Client: The target is a YCII-related protein, or possibly one domain of it: MPKFMVFIPGNADSEAGIMPPTDLFEVMSAYNEQLAKAGVLLAAEGLTPTSAGAKVRFDDAERRTVVDGPFTEAKEIVAGYWLLQASSLEEALEWVKRAPFAGGLTLEVRPIASMDDLGPEFTPELREAEQQLRQQLGE

My starting design is a 68-residue minibinder: MKYKKNFSKYEIESFELSAKVLYKRYSGRPPTKEDIDEIVAYVIANWDGSSIPELFKVTKEKIKELIQ

Computed backbone of the complex, before any changes:
């Protein structure tokens, strides 16, 4: 079944570590429960502020640099996500439209590439190896 | 007196979800369908569409009246 990533954007409050109020947590939890009962929800997670994170920059063949957050040059920040399964993008979009958000927010919904989407450079041997790895991970 | 505001089906469903969740949180019991309908009608009449915190404030105003 097709899978979809839904990116929840961050803002100044989330970057400052300001938590949502309990009422919002309760309503979002109920929305997540609706998705789960419908068999649509595979994962839902919030992320910490970028100040708690880091990037690994590959400078050259031997140099890797850890760059601590916050990520001040980023134009868009991810504060959380859903991982959904649905029969189509259209169905996934209908579920996302039901999220309990006010205007002024935009959620990005993106289909997750299947192994069939990777083209001929993703050889049969690579496909088999990836399938075995996914079985080891319980997918 | 009623607002003549066009809320989408998605917004109405969201008002119903918020009403159900917040009513149970503040009363300790689930609302009836009549309670949900009254809260949603109050929200349609009194929320300006501005923000989620204001939606919850308006929702709780009616909940407090219903659960006294």
């Amino acid at each position: 079944m097709p899978k979809f990533m839904v990116f929840i954007p961050g803002n100044a409050d989330s970057e400052a570590g300001i938590m949502p109020p309990t009422d919002l947590f309760e309503v979002m939890s109920a929305y997540n429960e609706q998705l789960a009962k419908a068999g649509v929800l595979l994962a839902a997670e919030g992320l910490t502020p970028t100040s708690a994170g880091a990037k690994v920059r590959f400078d050259d063949a031997e140099r890797r640099t850890v760059v601590d957050g916050p990520f001040t040059e980023a134009k868009e920040i991810v504060a959380g996500y859903w991982l959904l399964q649905a029969s189509s993008l259209e169905e996934a979009l209908e579920w996302v439209k039901r999220a309990p958000f006010a205007g002024g927010l935009t959620l990005e919904v993106r289909p997750i590439a299947s192994m069939d989407d990777l083209g001929p450079e993703f050889t049969p041997e690579l496909r088999e190896a990836e399938q075995q790895l996914r079985q080891q991970l319980g997918e | 007196m009623k607002y003549k505001k066009n809320f989408s089906k998605y917004e109405i469903e969201s008002f119903e979800l918020s009403a159900k969740v917040l009513y149970k949180r503040y009363s300790g019991r689930p609302p009836t369908k009549e309670d949900i309908d009254e809260i949603v009608a109050y929200v349609i009449a009194n929320w300006d569409g501005s923000s989620i915190p204001e939606l919850f404030k308006v929702t709780k105003e009616k909940i407090k009246e219903l659960i006294q």

Where does it sit?

Consultant: The structures and outcomes here are all computed, not measured. The binder's first and third helices meet a target helix bearing acidic Asp23 and Glu26 and nonpolar Leu24 and Val27. The site extends to a second target helix, with Glu94, Lys97 and Arg98, and the loop from Ala99 to Gly104.

Client: What does R25K/P53Y do?

Consultant: The modelled interaction gets stronger, and this becomes the template. In helix 1, Lys25 keeps arginine's salt bridges to the target's Asp23 and Glu26 but leaves Thr22. In helix 3, Tyr53 reaches the target's Pro21, where proline made no lasting contact. That added packing may help, though neither edit is isolated.

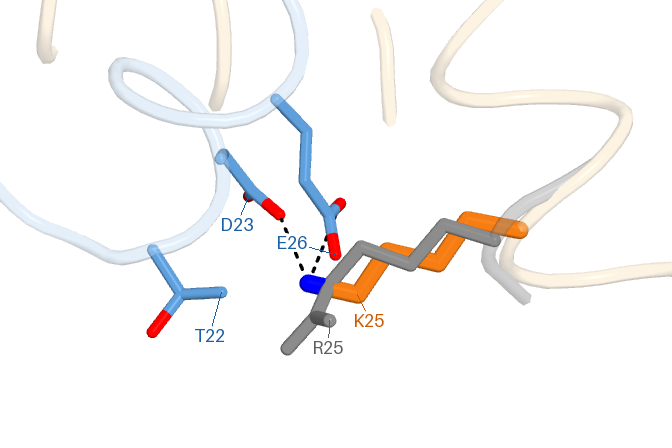
R25K beside Thr22, Asp23 and Glu26, with the old side chain gray, the new one orange and target residues blue. Only one of the repeated predictions is pictured each time, with dashes for its possible hydrogen bonds; the discussion ignores those that don't recur across predictions.

Client: And K9L/S14T/L17D/L22E?

Consultant: Predicted to be very harmful, with no reliable placement of the binder. Leu17 and Leu22 in helix 1 both cover the target's Val27. Acids would plausibly suit that nonpolar surface badly, and Glu22 would also face the target's Asp23.

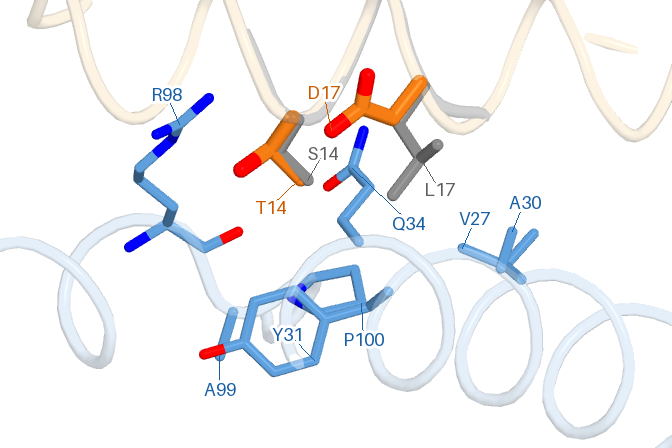
L17D and S14T, laid onto the template's pose, near Val27, Tyr31, Ala99 and Pro100.

Client: What about K9R/Y10E/Y26Q?

Consultant: Predicted to be harmless, but the template stays. Glu10 trades tyrosine's hydrogen bond to the target's Glu94 for a nearby like charge, while still lying against Lys97 and Arg98. Gln26 loses the hydrogen bond to the target's Asp23, and Arg9 holds no contact. Neither bond appears essential.

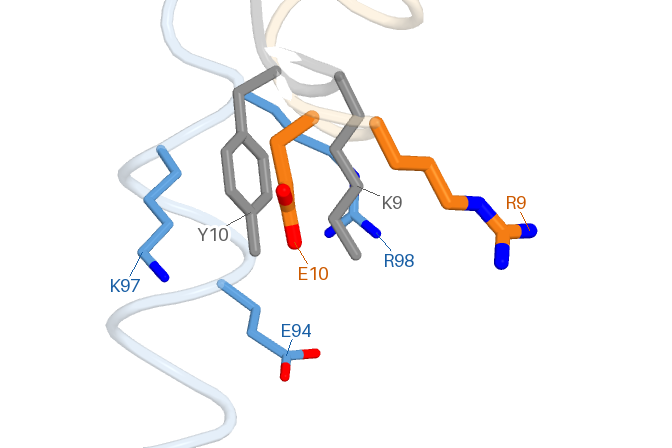
Y10E and K9R near Glu94, Lys97 and Arg98.

Client: How does K9E/V21A/K60E fare?

Consultant: The modelled interaction gets weaker. The smaller Ala21 keeps the target's Val27 but loses Glu26, as does the binder's Lys25. In helix 3, Glu60 replaces a salt bridge to the target's Asp23 with likely repulsion. Lost packing and mismatched charge could both contribute.

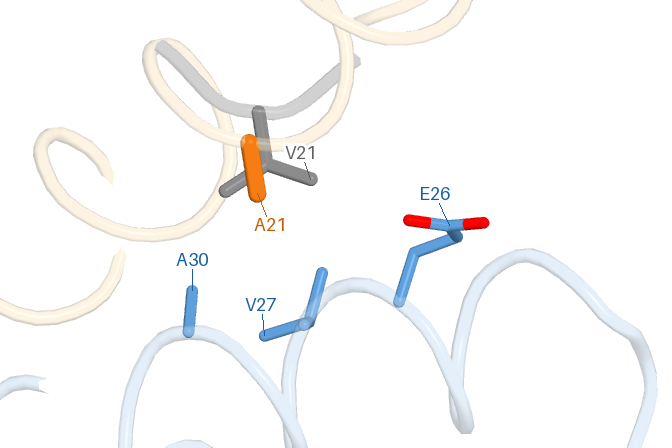
V21A beside Glu26, Val27 and Ala30.

Client: Suppose I make I52V/F56L?

Consultant: The prediction is essentially unchanged, so the template stands. Val52 shifts from the target's Phe101 to Leu24, and Leu56 keeps Asp23 and Leu24 but loses Val27. The binder's Lys60 also loses its salt bridge. Smaller nonpolar side chains seem adequate here.

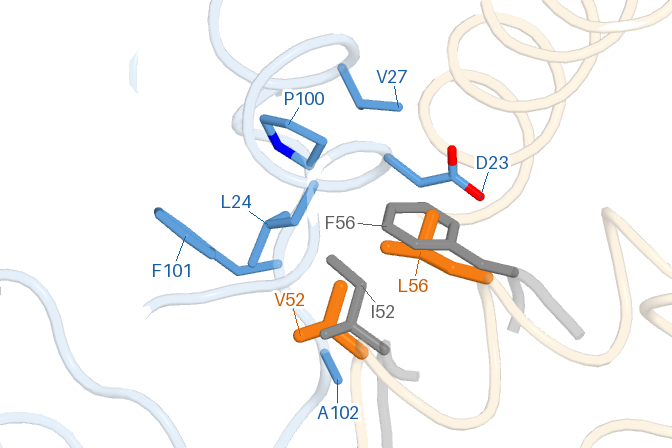
F56L and I52V near Asp23, Leu24, Val27 and Phe101.

Client: What happens with Y10N/E13P/K25E/I52A?

Consultant: The modelled interaction gets much weaker, and the binder's position becomes uncertain. Pro13 removes the acid that pairs with the target's Arg98 and may distort helix 1. Glu25 would face two target acids, while Asn10 and Ala52 offer less packing surface. Any of these could matter.

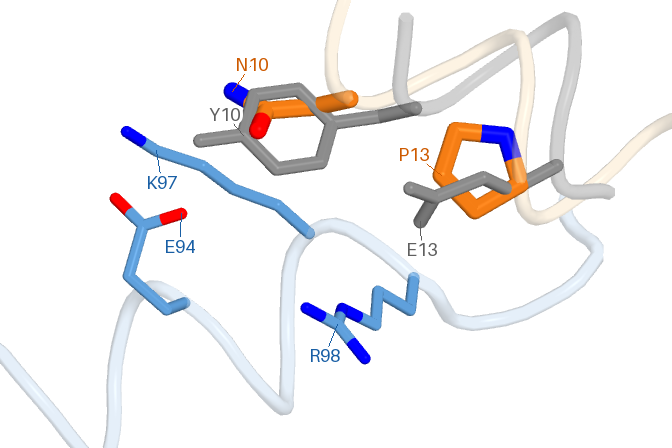
Y10N and E13P near Glu94, Lys97 and Arg98.

Client: And L17V/F56R?

Consultant: This is predicted to be very harmful, leaving no dependable binding arrangement. Val17 has less reach than leucine toward the target's Val27 and Tyr31. Arg56 would put a charge where phenylalanine covers Leu24 and Val27, a likely cost despite nearby Asp23.

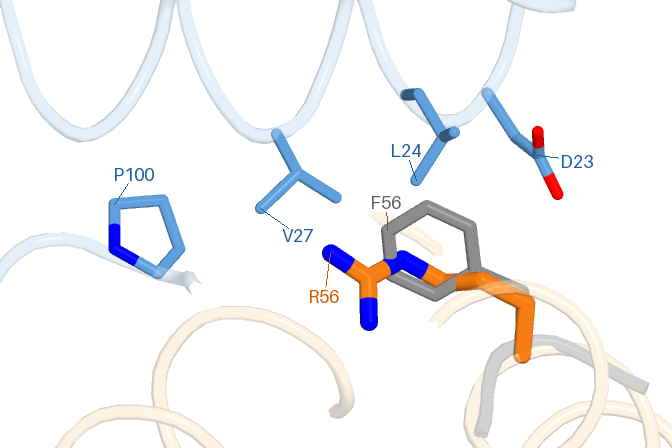
F56R near Asp23, Leu24, Val27 and Pro100.

Client: What about K25R/T32S/T59H?

Consultant: The modelled interaction gets much weaker, with no convincing placement. The contacts don't explain why: arginine at 25 already pairs with the target's acids in the starting design, and neither threonine, in a loop or in helix 3, steadily touches the target. An effect on the binder's fold is possible.

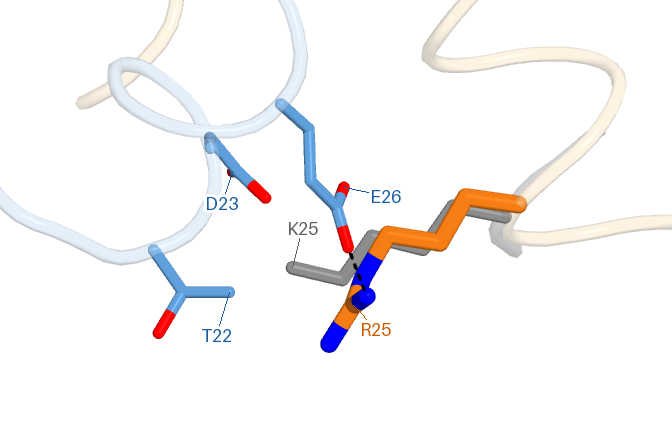
K25R beside Thr22, Asp23 and Glu26.

Client: How about V21I/I52W?

Consultant: Predicted to be very harmful. Yet Ile21 adds the target's Ala30, and Trp52 adds Leu24 and Ala102 while keeping Phe101. The extra bulk may strain the fit, but the contacts alone don't account for the loss.

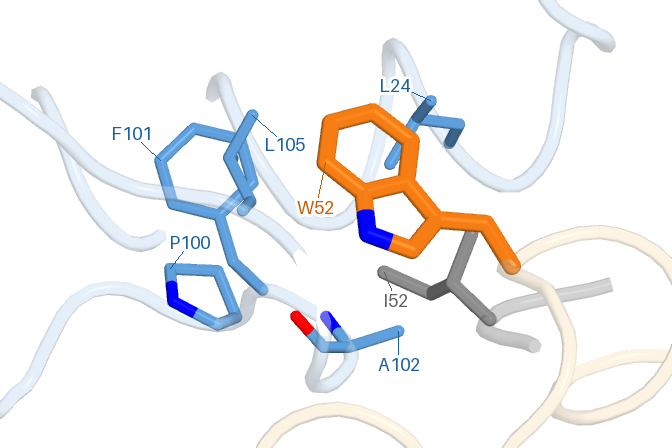
I52W among Leu24, Pro100, Phe101 and Ala102.

Client: What does D37S/W47F/I52V/F56L give?

Consultant: It is predicted to be helpful and becomes the template. Phe47, in a loop, keeps tryptophan's contact with the target's Ala102, and the binder's Gly49 gains a backbone hydrogen bond to Gly103. Val52 touches both Leu24 and Phe101 on the target, and Leu56 again drops Val27. Since I52V/F56L alone is neutral, the gain probably involves W47F or D37S, although position 37 has no lasting target contact.

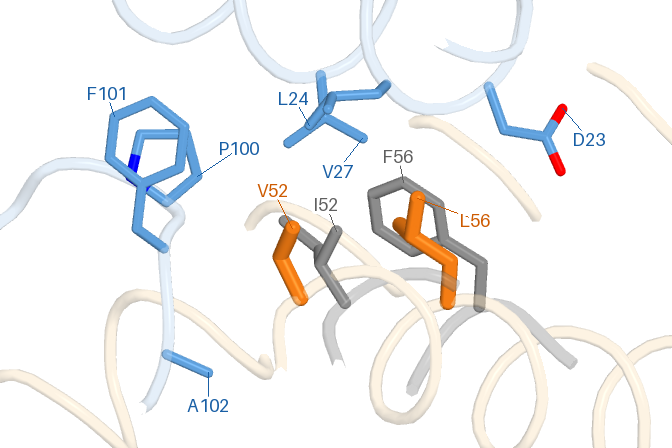
F56L and I52V beside Leu24, Val27, Phe101 and Ala102.

Client: And S51T/I67L?

Consultant: The modelled interaction holds level, and neither edit is kept. Like serine, Thr51 only grazes the target's Ala102 and Gly103, and position 67 stays out of the interface. The binder's Ser50 gains a backbone hydrogen bond to Gly103, while its Leu17 loses the target's Ala30.

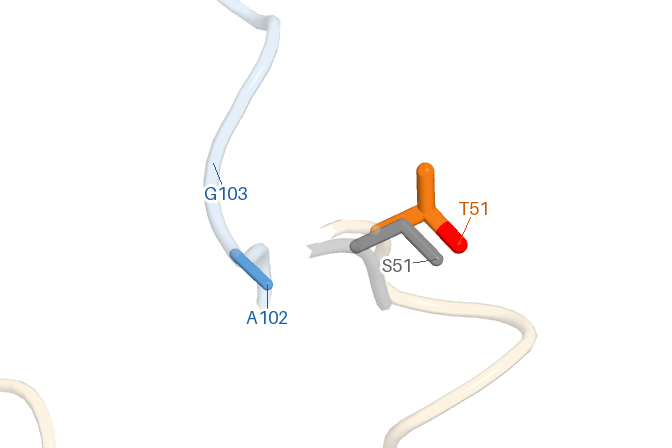
S51T near Ala102 and Gly103.

Client: What of L17I/S18P/V52M?

Consultant: The design is predicted to bind more weakly. Ile17 swaps the target's Ala30 for Pro100, and Met52 adds Pro100 and Ala102. Pro18 meets the target's Val27, but proline lacks the backbone NH a helix needs. The binder's Val21 and Phe47 lose contacts with Val27 and Ala102, suggesting a disturbed fit.

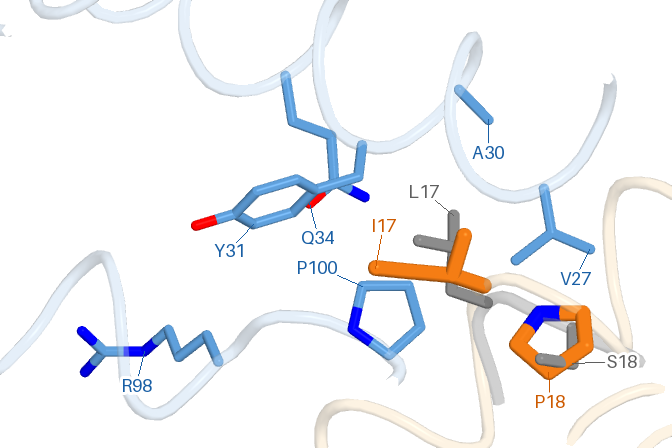
L17I and S18P near Val27, Tyr31, Gln34 and Pro100.

Client: Suppose I try S14F/L22R/S50N?

Consultant: The modelled interaction gets far weaker, and no trustworthy pose emerges. Ser14 skims the target's Ala99 to Phe101, where a ring may not fit. Arg22 would bring charge to the target's Val27, and Asn50 alters the loop next to Gly103. Their effects can't be separated.

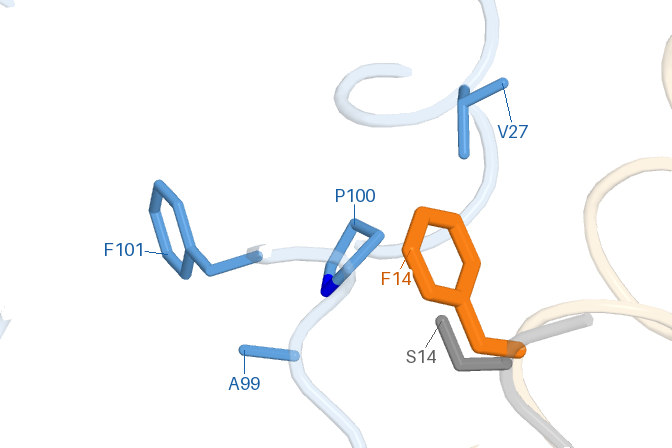
S14F near Val27, Ala99, Pro100 and Phe101.

Client: And Y10L/K25R/V52W/Y53S?

Consultant: Predicted to be very harmful, with the binder's placement unresolved. Leu10 can't hydrogen bond to the target's Glu94, and Ser53 offers little to Pro21 and Leu24. Tryptophan at 52 again accompanies a large loss, so crowding against the target's Leu24 and Phe101 is a reasonable suspicion.

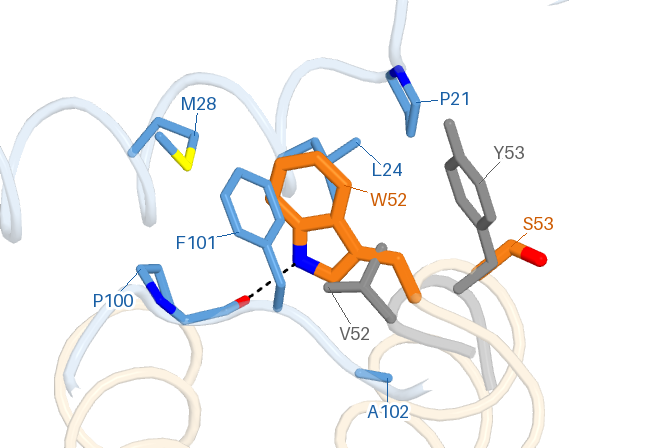
V52W and Y53S near Pro21, Leu24, Phe101 and Ala102.

Client: How does E11N/S51T/Y53E do?

Consultant: It makes no real predicted difference, so the template remains. Position 11 stays clear of the target, and Glu53 gives up tyrosine's packing against the target's Pro21 and Leu24. That ring seems dispensable here, unless the returning backbone bond from the binder's Ser50 to the target's Gly103 compensates.

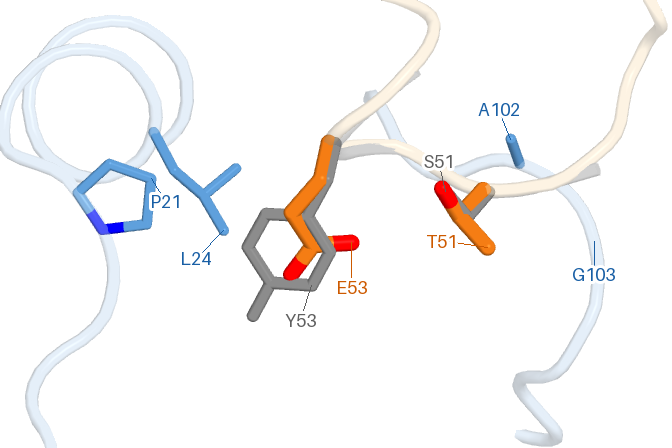
Y53E and S51T near Pro21, Leu24, Ala102 and Gly103.

Client: What about S18V/K25R/S51T?

Consultant: The modelled interaction gets stronger, and these edits are kept. Val18 rests against the target's Val27, which serine only brushes, while the binder's Leu22 leaves it. Arg25 regains the target's Thr22 and keeps the Asp23 salt bridge, but loses Glu26. The backbone bond to the target's Gly103 passes from Gly49 to Ser50. Nonpolar cover from Val18 is a plausible benefit, though it is never tried alone.

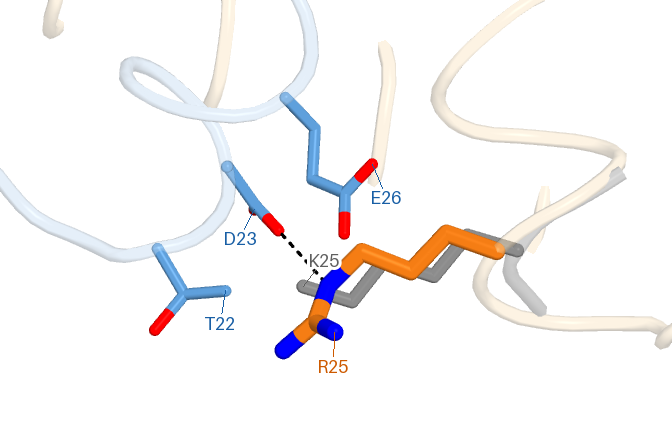
K25R near Thr22, Asp23 and Glu26.

Client: Which design is best overall?

Consultant: That one, with a confidently modelled interface and far stronger predicted binding than the start. It carries S18V/D37S/W47F/S51T/I52V/P53Y/F56L, with position 25 back to arginine: MKYKKNFSKYEIESFELVAKVLYKRYSGRPPTKEDISEIVAYVIANFDGSTVYELLKVTKEKIKELIQ

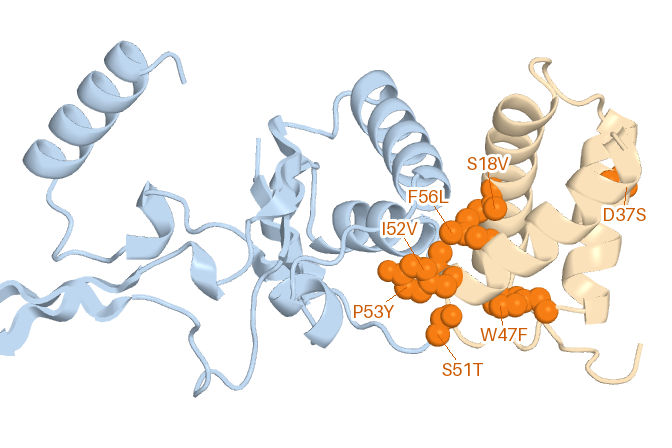
The final complex, target pale blue and binder pale orange, with side chains that differ from the start as orange spheres.

Client: So what does this target want from a binder?

Consultant: The predictions favor moderately sized nonpolar side chains at its core. The binder's Leu17, Val18 and Val21 cover the target's Val27, Tyr31 and Pro100, while Val52 and Leu56 cover Leu24 and Phe101. The target's Asp23 suits positive partners, lysine or arginine at 25 and lysine at 60, with Leu22 alongside. Along the target's loop, they favor Phe47 on Ala102, a backbone bond to Gly103, and a small Ser14, which in the best design hydrogen bonds to Ala99's backbone. Tyrosines 10, 26 and 53 make contacts but appear replaceable.

The predictions disfavor charges at 17, 22 or 56, acids at 25 or 60, proline within helix 1, and bulky rings at 14 or 52. Those warnings come from combined edits, so each is an inference.